Our target is an NlpC/P60 domain-containing protein from Pseudomonadota.

Here is the target sequence: MRVILILFSVLYLSGCLGQPPQALEKPGVYKQVLAVNLSNGPLVKQLLLDQYAEWKGTPYKLGGLNKKGIDCSGFIFMTFKFKLGLAIPRSTELQVKEGIEVSKDQLRTGDLVFFKTGLSVRHVGVYLGDSKFLHASKRVGVTISSLKNSYWSSHYWVSKRM

And here is the starting design, a minibinder: MSLKERIRKIFRIIFSKMEKILKNMTDPELRDEYLEKYLKLLDIMEKYDPKVANKAYDFYLEFQDQ

Every effect I report rests on how a computer model rates the interface it predicts, so structures and outcomes alike are computed, not measured.

In round one, we take the starting design as the template, meaning the best design so far, and change asparagine 54 to leucine and leucine 61 to phenylalanine. Predicted binding is essentially unchanged. Both mutations make the binder's third helix more hydrophobic, but neither design has a reliable placement on the target, so we have no contacts to compare.

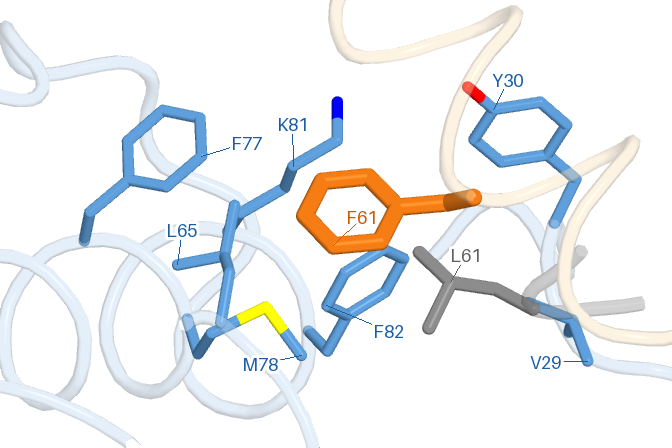
Leucine 61 to phenylalanine near target Tyr30, Leu65, Phe77 and Phe82, with the old side chain in gray, the new one in orange and target residues in blue. Dashes in these pictures mark polar contacts in a single prediction; the description keeps to bonds found in a majority of the models.

Round two changes tyrosine 57 to glutamate, and the design ranks lower. An aromatic ring on the third helix gives way to a negative charge. That could cost a useful packing surface, but with the binding position unsettled, this is only a guess.

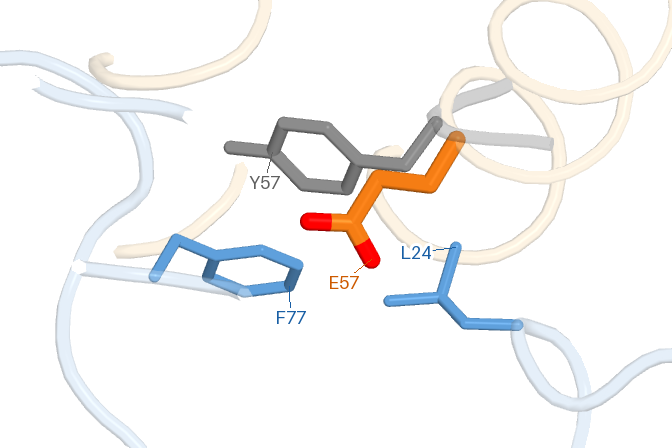
Tyrosine 57 to glutamate near target Leu24 and Phe77, with the old binder laid onto the new pose.

Next come threonine 26 to lysine and glutamine 64 to isoleucine. Together they are predicted to impair binding. One adds charge to a binder loop, and the other removes a hydrogen-bonding amide from the third helix. The pose remains uncertain, and we cannot separate their effects.

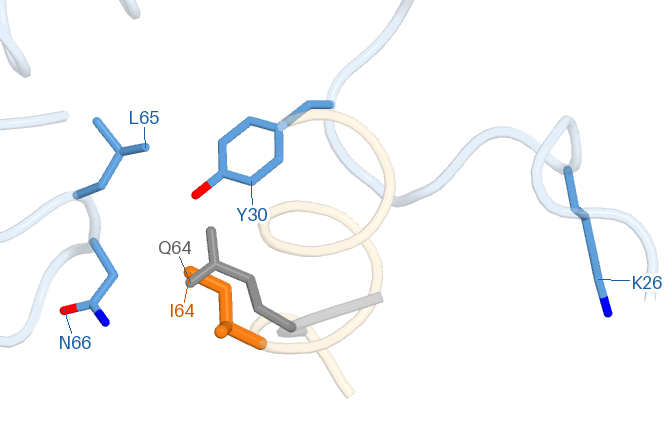
Glutamine 64 to isoleucine, with target Lys26, Tyr30, Leu65 and Asn66.

In round four we change glutamate 46 to valine, and predicted binding is weaker. This position on the second helix loses its reach and its charge, and gains a branched side chain that helices tend to disfavor. No dependable contacts tell us which matters.

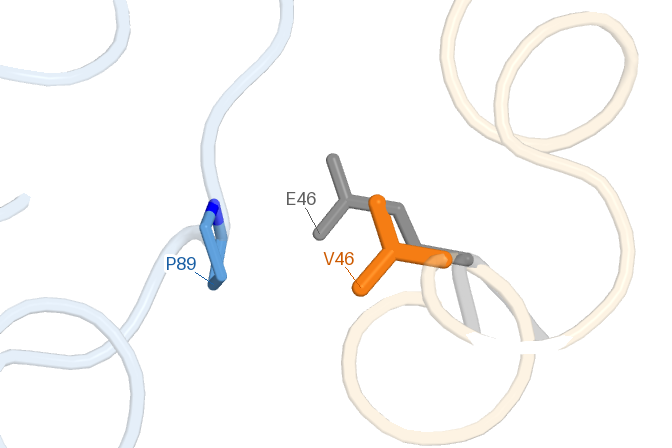
Glutamate 46 to valine beside target Pro89, with the old binder laid onto the new pose.

Round five, aspartate 58 to tryptophan, ranks below the template. A large ring on the third helix offers far more surface to bury than a small acid does, yet the model still cannot place the binder with confidence.

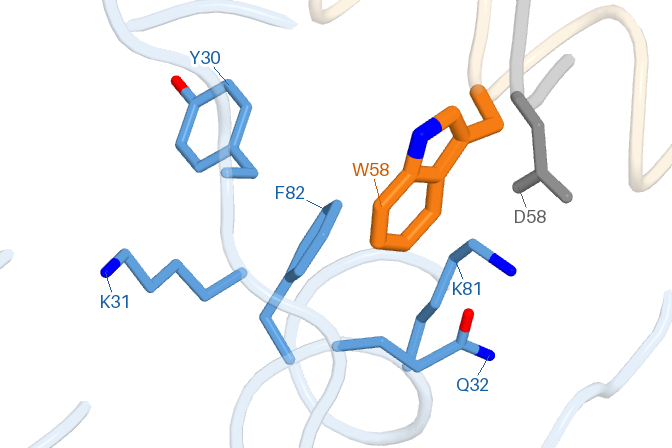
Aspartate 58 to tryptophan, with target Tyr30, Lys31, Gln32, Lys81 and Phe82.

Now we pair isoleucine 44 to lysine with glutamate 46 to tryptophan. Predicted binding is weaker. The second helix gains a positive charge and trades an acid for a bulky ring, and there is no trustworthy pose from which to assign the loss to either.

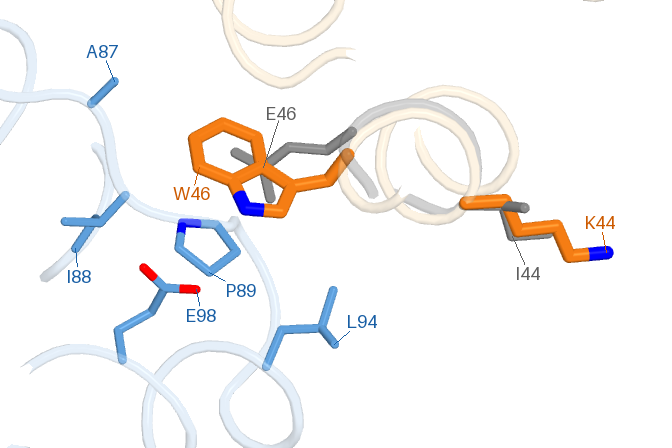
Isoleucine 44 to lysine and glutamate 46 to tryptophan near target Ile88, Pro89 and Leu94, with the old binder laid onto the new pose.

Round seven combines glutamate 46 to lysine and phenylalanine 63 to isoleucine, and is predicted to impair binding. We reverse a charge on the second helix and remove a ring from the third, and the pose stays unresolved. Every design lacking Glu46 has so far ranked lower, which hints that it is useful, although only the valine mutation tests it alone.

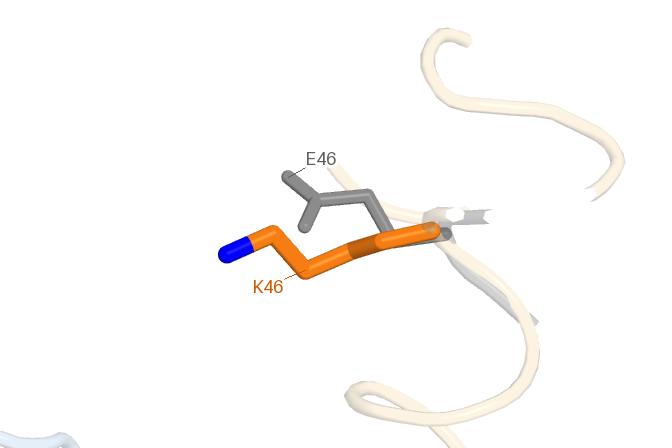
Glutamate 46 to lysine, with the old binder laid onto the new pose and no target residue close enough to draw.

In round eight we change isoleucine 10 to methionine and isoleucine 21 to glutamate. The design ranks about level with the template. These mutations, both in the first helix, leave the binder's placement in doubt, and we stay with the starting sequence.

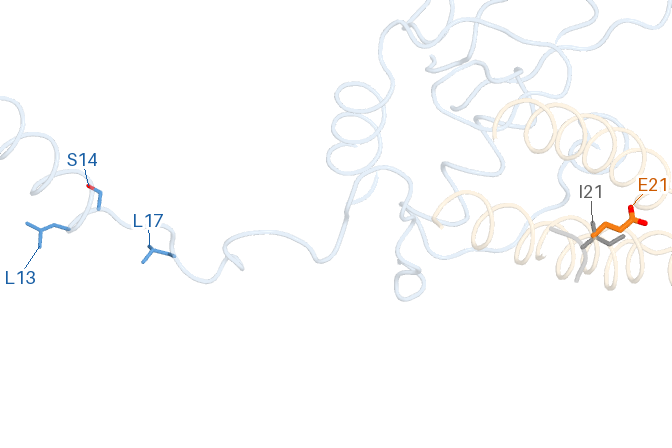
Isoleucine 21 to glutamate, with target Leu13, Ser14 and Leu17.

Round nine brings aspartate 43 to asparagine and isoleucine 44 to lysine. Predicted binding is far stronger, and we now have a pose we can read. On the second helix, Asn43 forms a hydrogen bond to the backbone of the target's Gly63, in a loop, while Lys44 only grazes the target's Ile6. An amide can donate a hydrogen bond where a charged aspartate cannot. That makes Asn43 a plausible explanation, but this round cannot divide the credit. Both mutations enter the template.

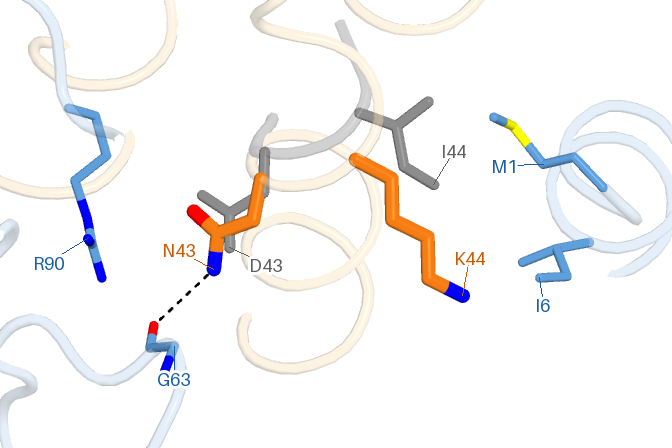
Aspartate 43 to asparagine and isoleucine 44 to lysine, with target Met1, Ile6, Gly63 and Arg90.

For round ten, we change asparagine 54 to glutamine, which is predicted to improve binding. From the third helix, Asn54 merely brushes the target's Phe77, Ala87, Ile88 and Pro89. Gln54 makes a hydrogen bond to the backbone of the target's Ile88. The amide is the same, so the extra methylene probably supplies the reach it needs. We carry Gln54 forward.

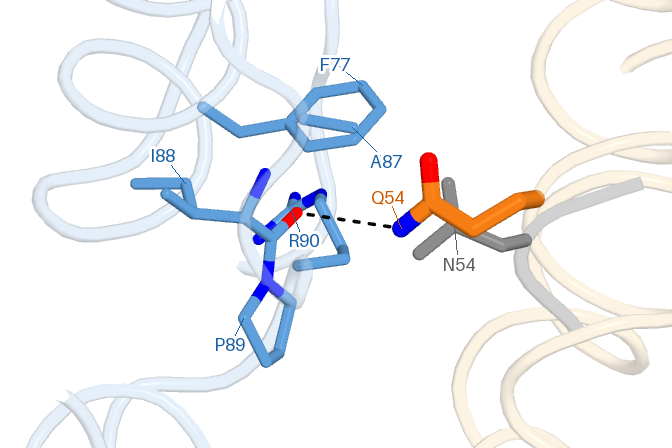
Asparagine 54 to glutamine, with target Phe77, Ala87, Ile88, Pro89 and Arg90.

Round eleven takes leucine 61 to phenylalanine on its own, and the design ranks lower. Leu61 nestles against the target's Leu65, Met78, Lys81 and Phe82. Phe61 keeps these partners and adds the target's Tyr30 and Phe77. But the pose shifts, and the binder's Gln64 loses its hydrogen bond to the target's Asn66. New packing, of binder Tyr34 on target Leu13 and binder Leu41 on target Ile6, does not rescue it. My reading is that the ring is too bulky to sit here without disturbing the fit.

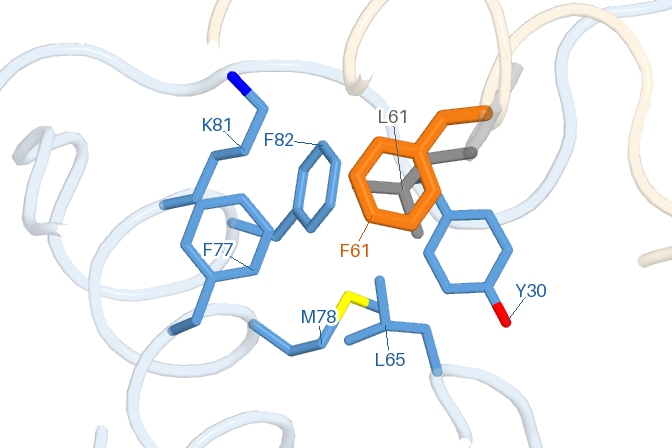
Leucine 61 to phenylalanine, with target Tyr30, Leu65, Phe77, Met78, Lys81 and Phe82.

Now we change asparagine 43 to aspartate, its original identity. Predicted binding is far weaker. The hydrogen bond to the target's Gly63 backbone disappears, the pose moves, and Asp43 makes only glancing contact with the target's Gly63 and Arg90. Because the binder's Lys44 is still present, this isolates the importance of Asn43. The site seems to need a hydrogen bond donor, and even a nearby arginine does not make an acid welcome.

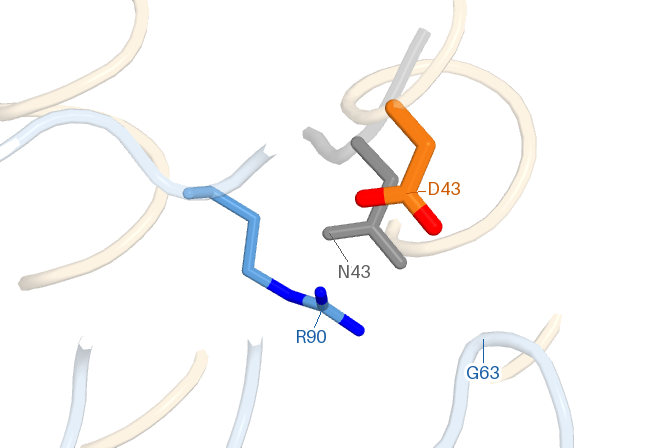
Asparagine 43 to aspartate, with target Gly63 and Arg90.

In round thirteen, tyrosine 57 to phenylalanine is predicted to impair binding. Both rings lie against the target's Leu65, Phe77 and Arg90, although the pose shifts. Only a hydroxyl has been removed, and the contacts do not explain why that should matter.

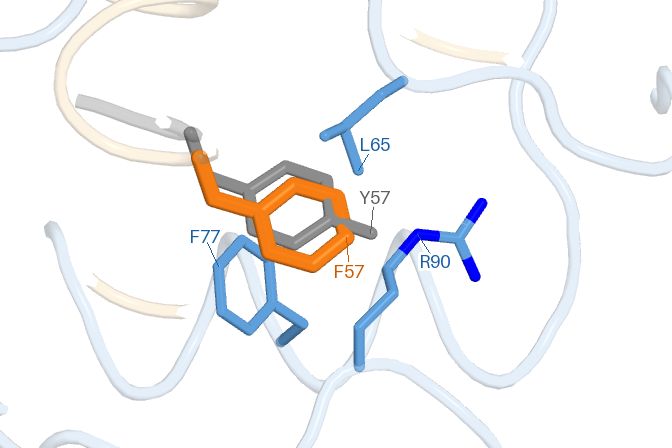
Tyrosine 57 to phenylalanine, with target Leu65, Phe77 and Arg90.

Next is glutamine 54 to valine, which ranks lower. The hydrogen bond to the target's Ile88 backbone is gone, Val54 finds no lasting contact in its place, and the binder moves. A short, nonpolar side chain presumably lacks both the reach and the chemistry for this loop.

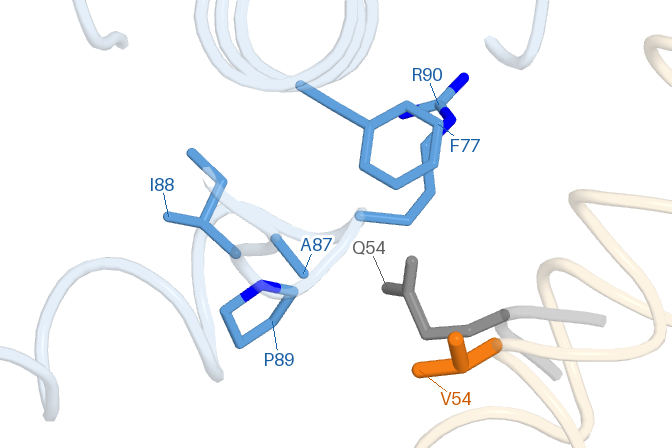
Glutamine 54 to valine, with target Phe77, Ala87, Ile88, Pro89 and Arg90.

Round fifteen joins isoleucine 7 to threonine with glutamine 54 to serine. Predicted binding is weaker. Position 7, in the first helix, has no consistent target contact either way. Ser54 loses the bond to the target's Ile88, and the pose shifts. Serine is polar but short, so the result fits a need for length, though we cannot exclude a cost from Thr7.

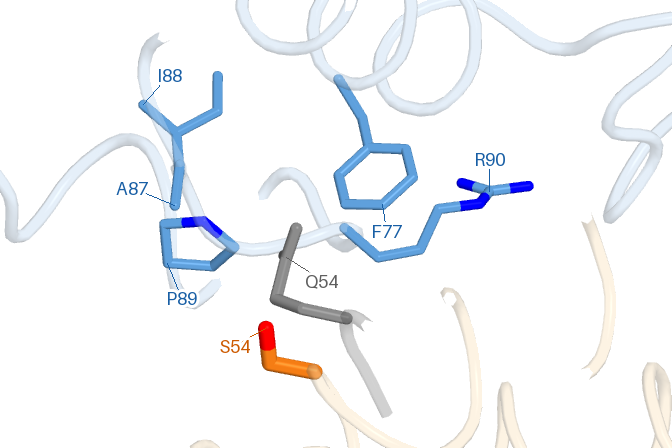
Glutamine 54 to serine, with target Phe77, Ala87, Ile88, Pro89 and Arg90.

We then try leucine 39 to tyrosine with asparagine 43 to tyrosine, and the design ranks far lower. Leu39, on the second helix, rests on the target's Leu65. Tyr39 keeps that contact, packs against the target's Gly63, and hydrogen-bonds to both that glycine's backbone and the target's Arg90. Tyr43 gives up the asparagine's bond to Gly63 and leans on the target's Arg90 and Ser91 instead.

The pose shifts as well. The binder's Glu46 loses its hydrogen bond to target Ser91 and gains packing on target Pro89, while the binder's Lys47 meets target Leu94. The new contacts apparently cannot replace the original polar arrangement, though neither tyrosine is tested alone.

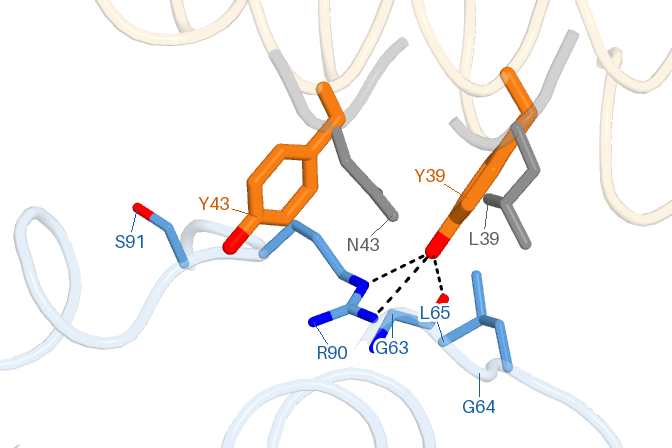
Leucine 39 to tyrosine and asparagine 43 to tyrosine, with target Gly63, Gly64, Leu65, Arg90 and Ser91.

In round seventeen, threonine 26 to tryptophan and leucine 61 to tyrosine are together predicted to impair binding severely. Where Thr26 has no persistent contact, Trp26 reaches the target's Gly18 and Pro21. Tyr61 keeps the target's Leu65 and Phe82, adds Tyr30 and bonds to the Leu65 backbone, but lets go of Met78 and Lys81. The binder's Asp65 also gains packing and a hydrogen bond to the backbone at target Val29. A poor fit for a ring at position 61 would agree with round eleven, but the tryptophan may share the blame.

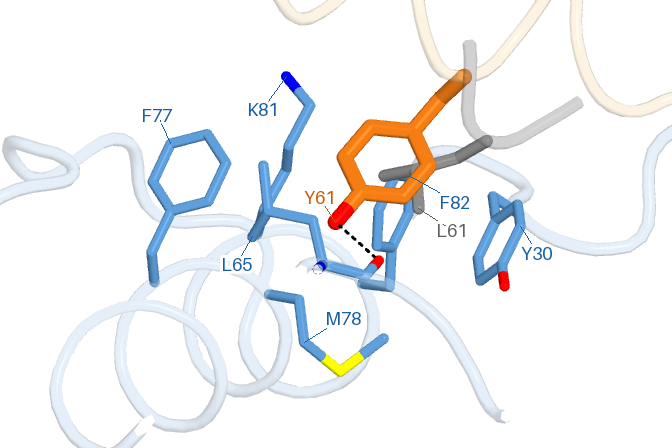
Leucine 61 to tyrosine, with target Tyr30, Leu65, Phe77, Met78, Lys81 and Phe82.

Round eighteen changes isoleucine 14 to threonine and glutamate 33 to lysine, and predicted binding is stronger. In the first helix, Ile14 packs against the target's Leu7, a contact that Thr14 gives up. Position 33, in the second helix, has no regular partner on the target before or after. The pose shifts, but these contacts do not account for the gain, and we cannot credit either mutation alone. Both join the template.

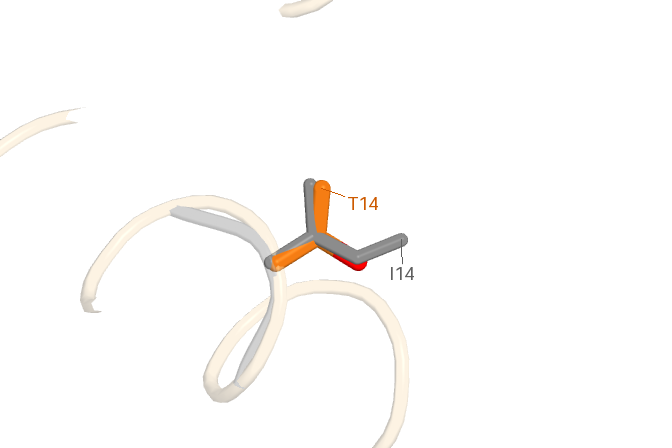
Isoleucine 14 to threonine, with the old binder laid onto the new pose and no target residue close enough to draw.

Round nineteen pairs asparagine 24 to glutamine with leucine 61 to phenylalanine. The design ranks far below the template. Position 24, in the first helix, makes no sustained target contact with either amide. Phe61 again adds the target's Tyr30 and Phe77 to the leucine's partners, the pose again moves, and the binder's Gln64 again loses its bond to target Asn66. The repetition suggests the same crowding, although Gln24 may contribute to the larger drop.

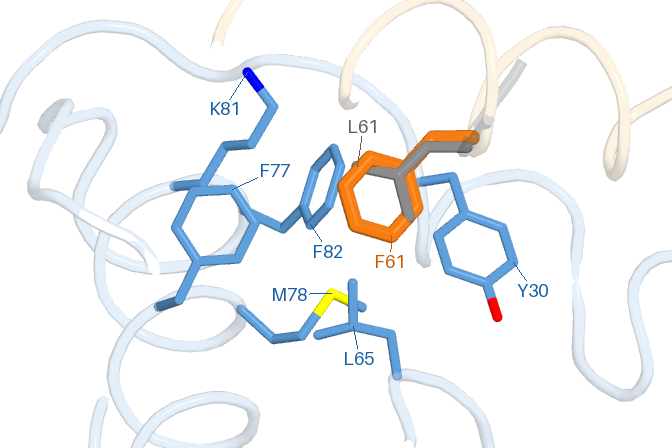
Leucine 61 to phenylalanine near target Tyr30, Leu65, Phe77 and Phe82, with the old binder laid onto the new pose.

So the best design overall comes from round eighteen, carrying Thr14, Lys33, Asn43, Lys44 and Gln54. It ranks far above the start, and its interface is now predicted with confidence.

Here is its sequence: MSLKERIRKIFRITFSKMEKILKNMTDPELRDKYLEKYLKLLNKMEKYDPKVAQKAYDFYLEFQDQ

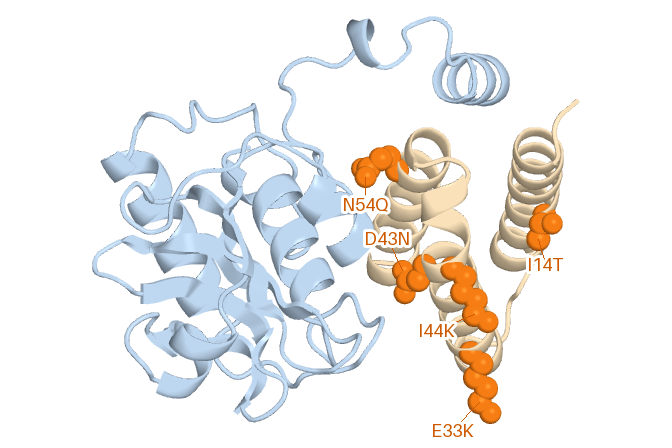
The whole final complex, with the target in pale blue, the binder in pale orange and the side chains that differ from the start as orange spheres.

What, then, does this target want? The predictions favor a binder whose second and third helices combine snug hydrophobic packing with hydrogen bonds to the target's loops. For packing, the binder's Leu39, Tyr57, Tyr60 and Leu61 gather around target Leu65. Leucine is preferred at 61, where it also meets the target's Met78, Lys81 and Phe82. Tyrosine is preferred at 57, against the target's Phe77 and Arg90.

For the loop backbone, the predictions favor asparagine at binder position 43, facing target Gly63, and the longer glutamine at 54, reaching target Ile88. They also favor keeping the binder's Glu46, which bonds to the backbone of target Arg90 and Ser91 and to the serine's side chain, while packing on Arg90 and Leu94.

Around these, binder Glu36 forms a salt bridge with target Lys61, and binder Asp58 with target Lys81. Binder Gln64 hydrogen-bonds to target Asn66, and binder Asp65 rests on target Tyr30. Of those residues, only Asp58 is mutated alone, and before any reliable pose exists, so their individual worth is less certain.

Finally, the predictions argue against an acid at binder position 43, a short side chain at 54, removing the hydroxyl at 57 and an aromatic ring at 61. On this surface, a bigger side chain that touches more of the target repeatedly comes with weaker predicted binding, and a well-placed amide does more for the design.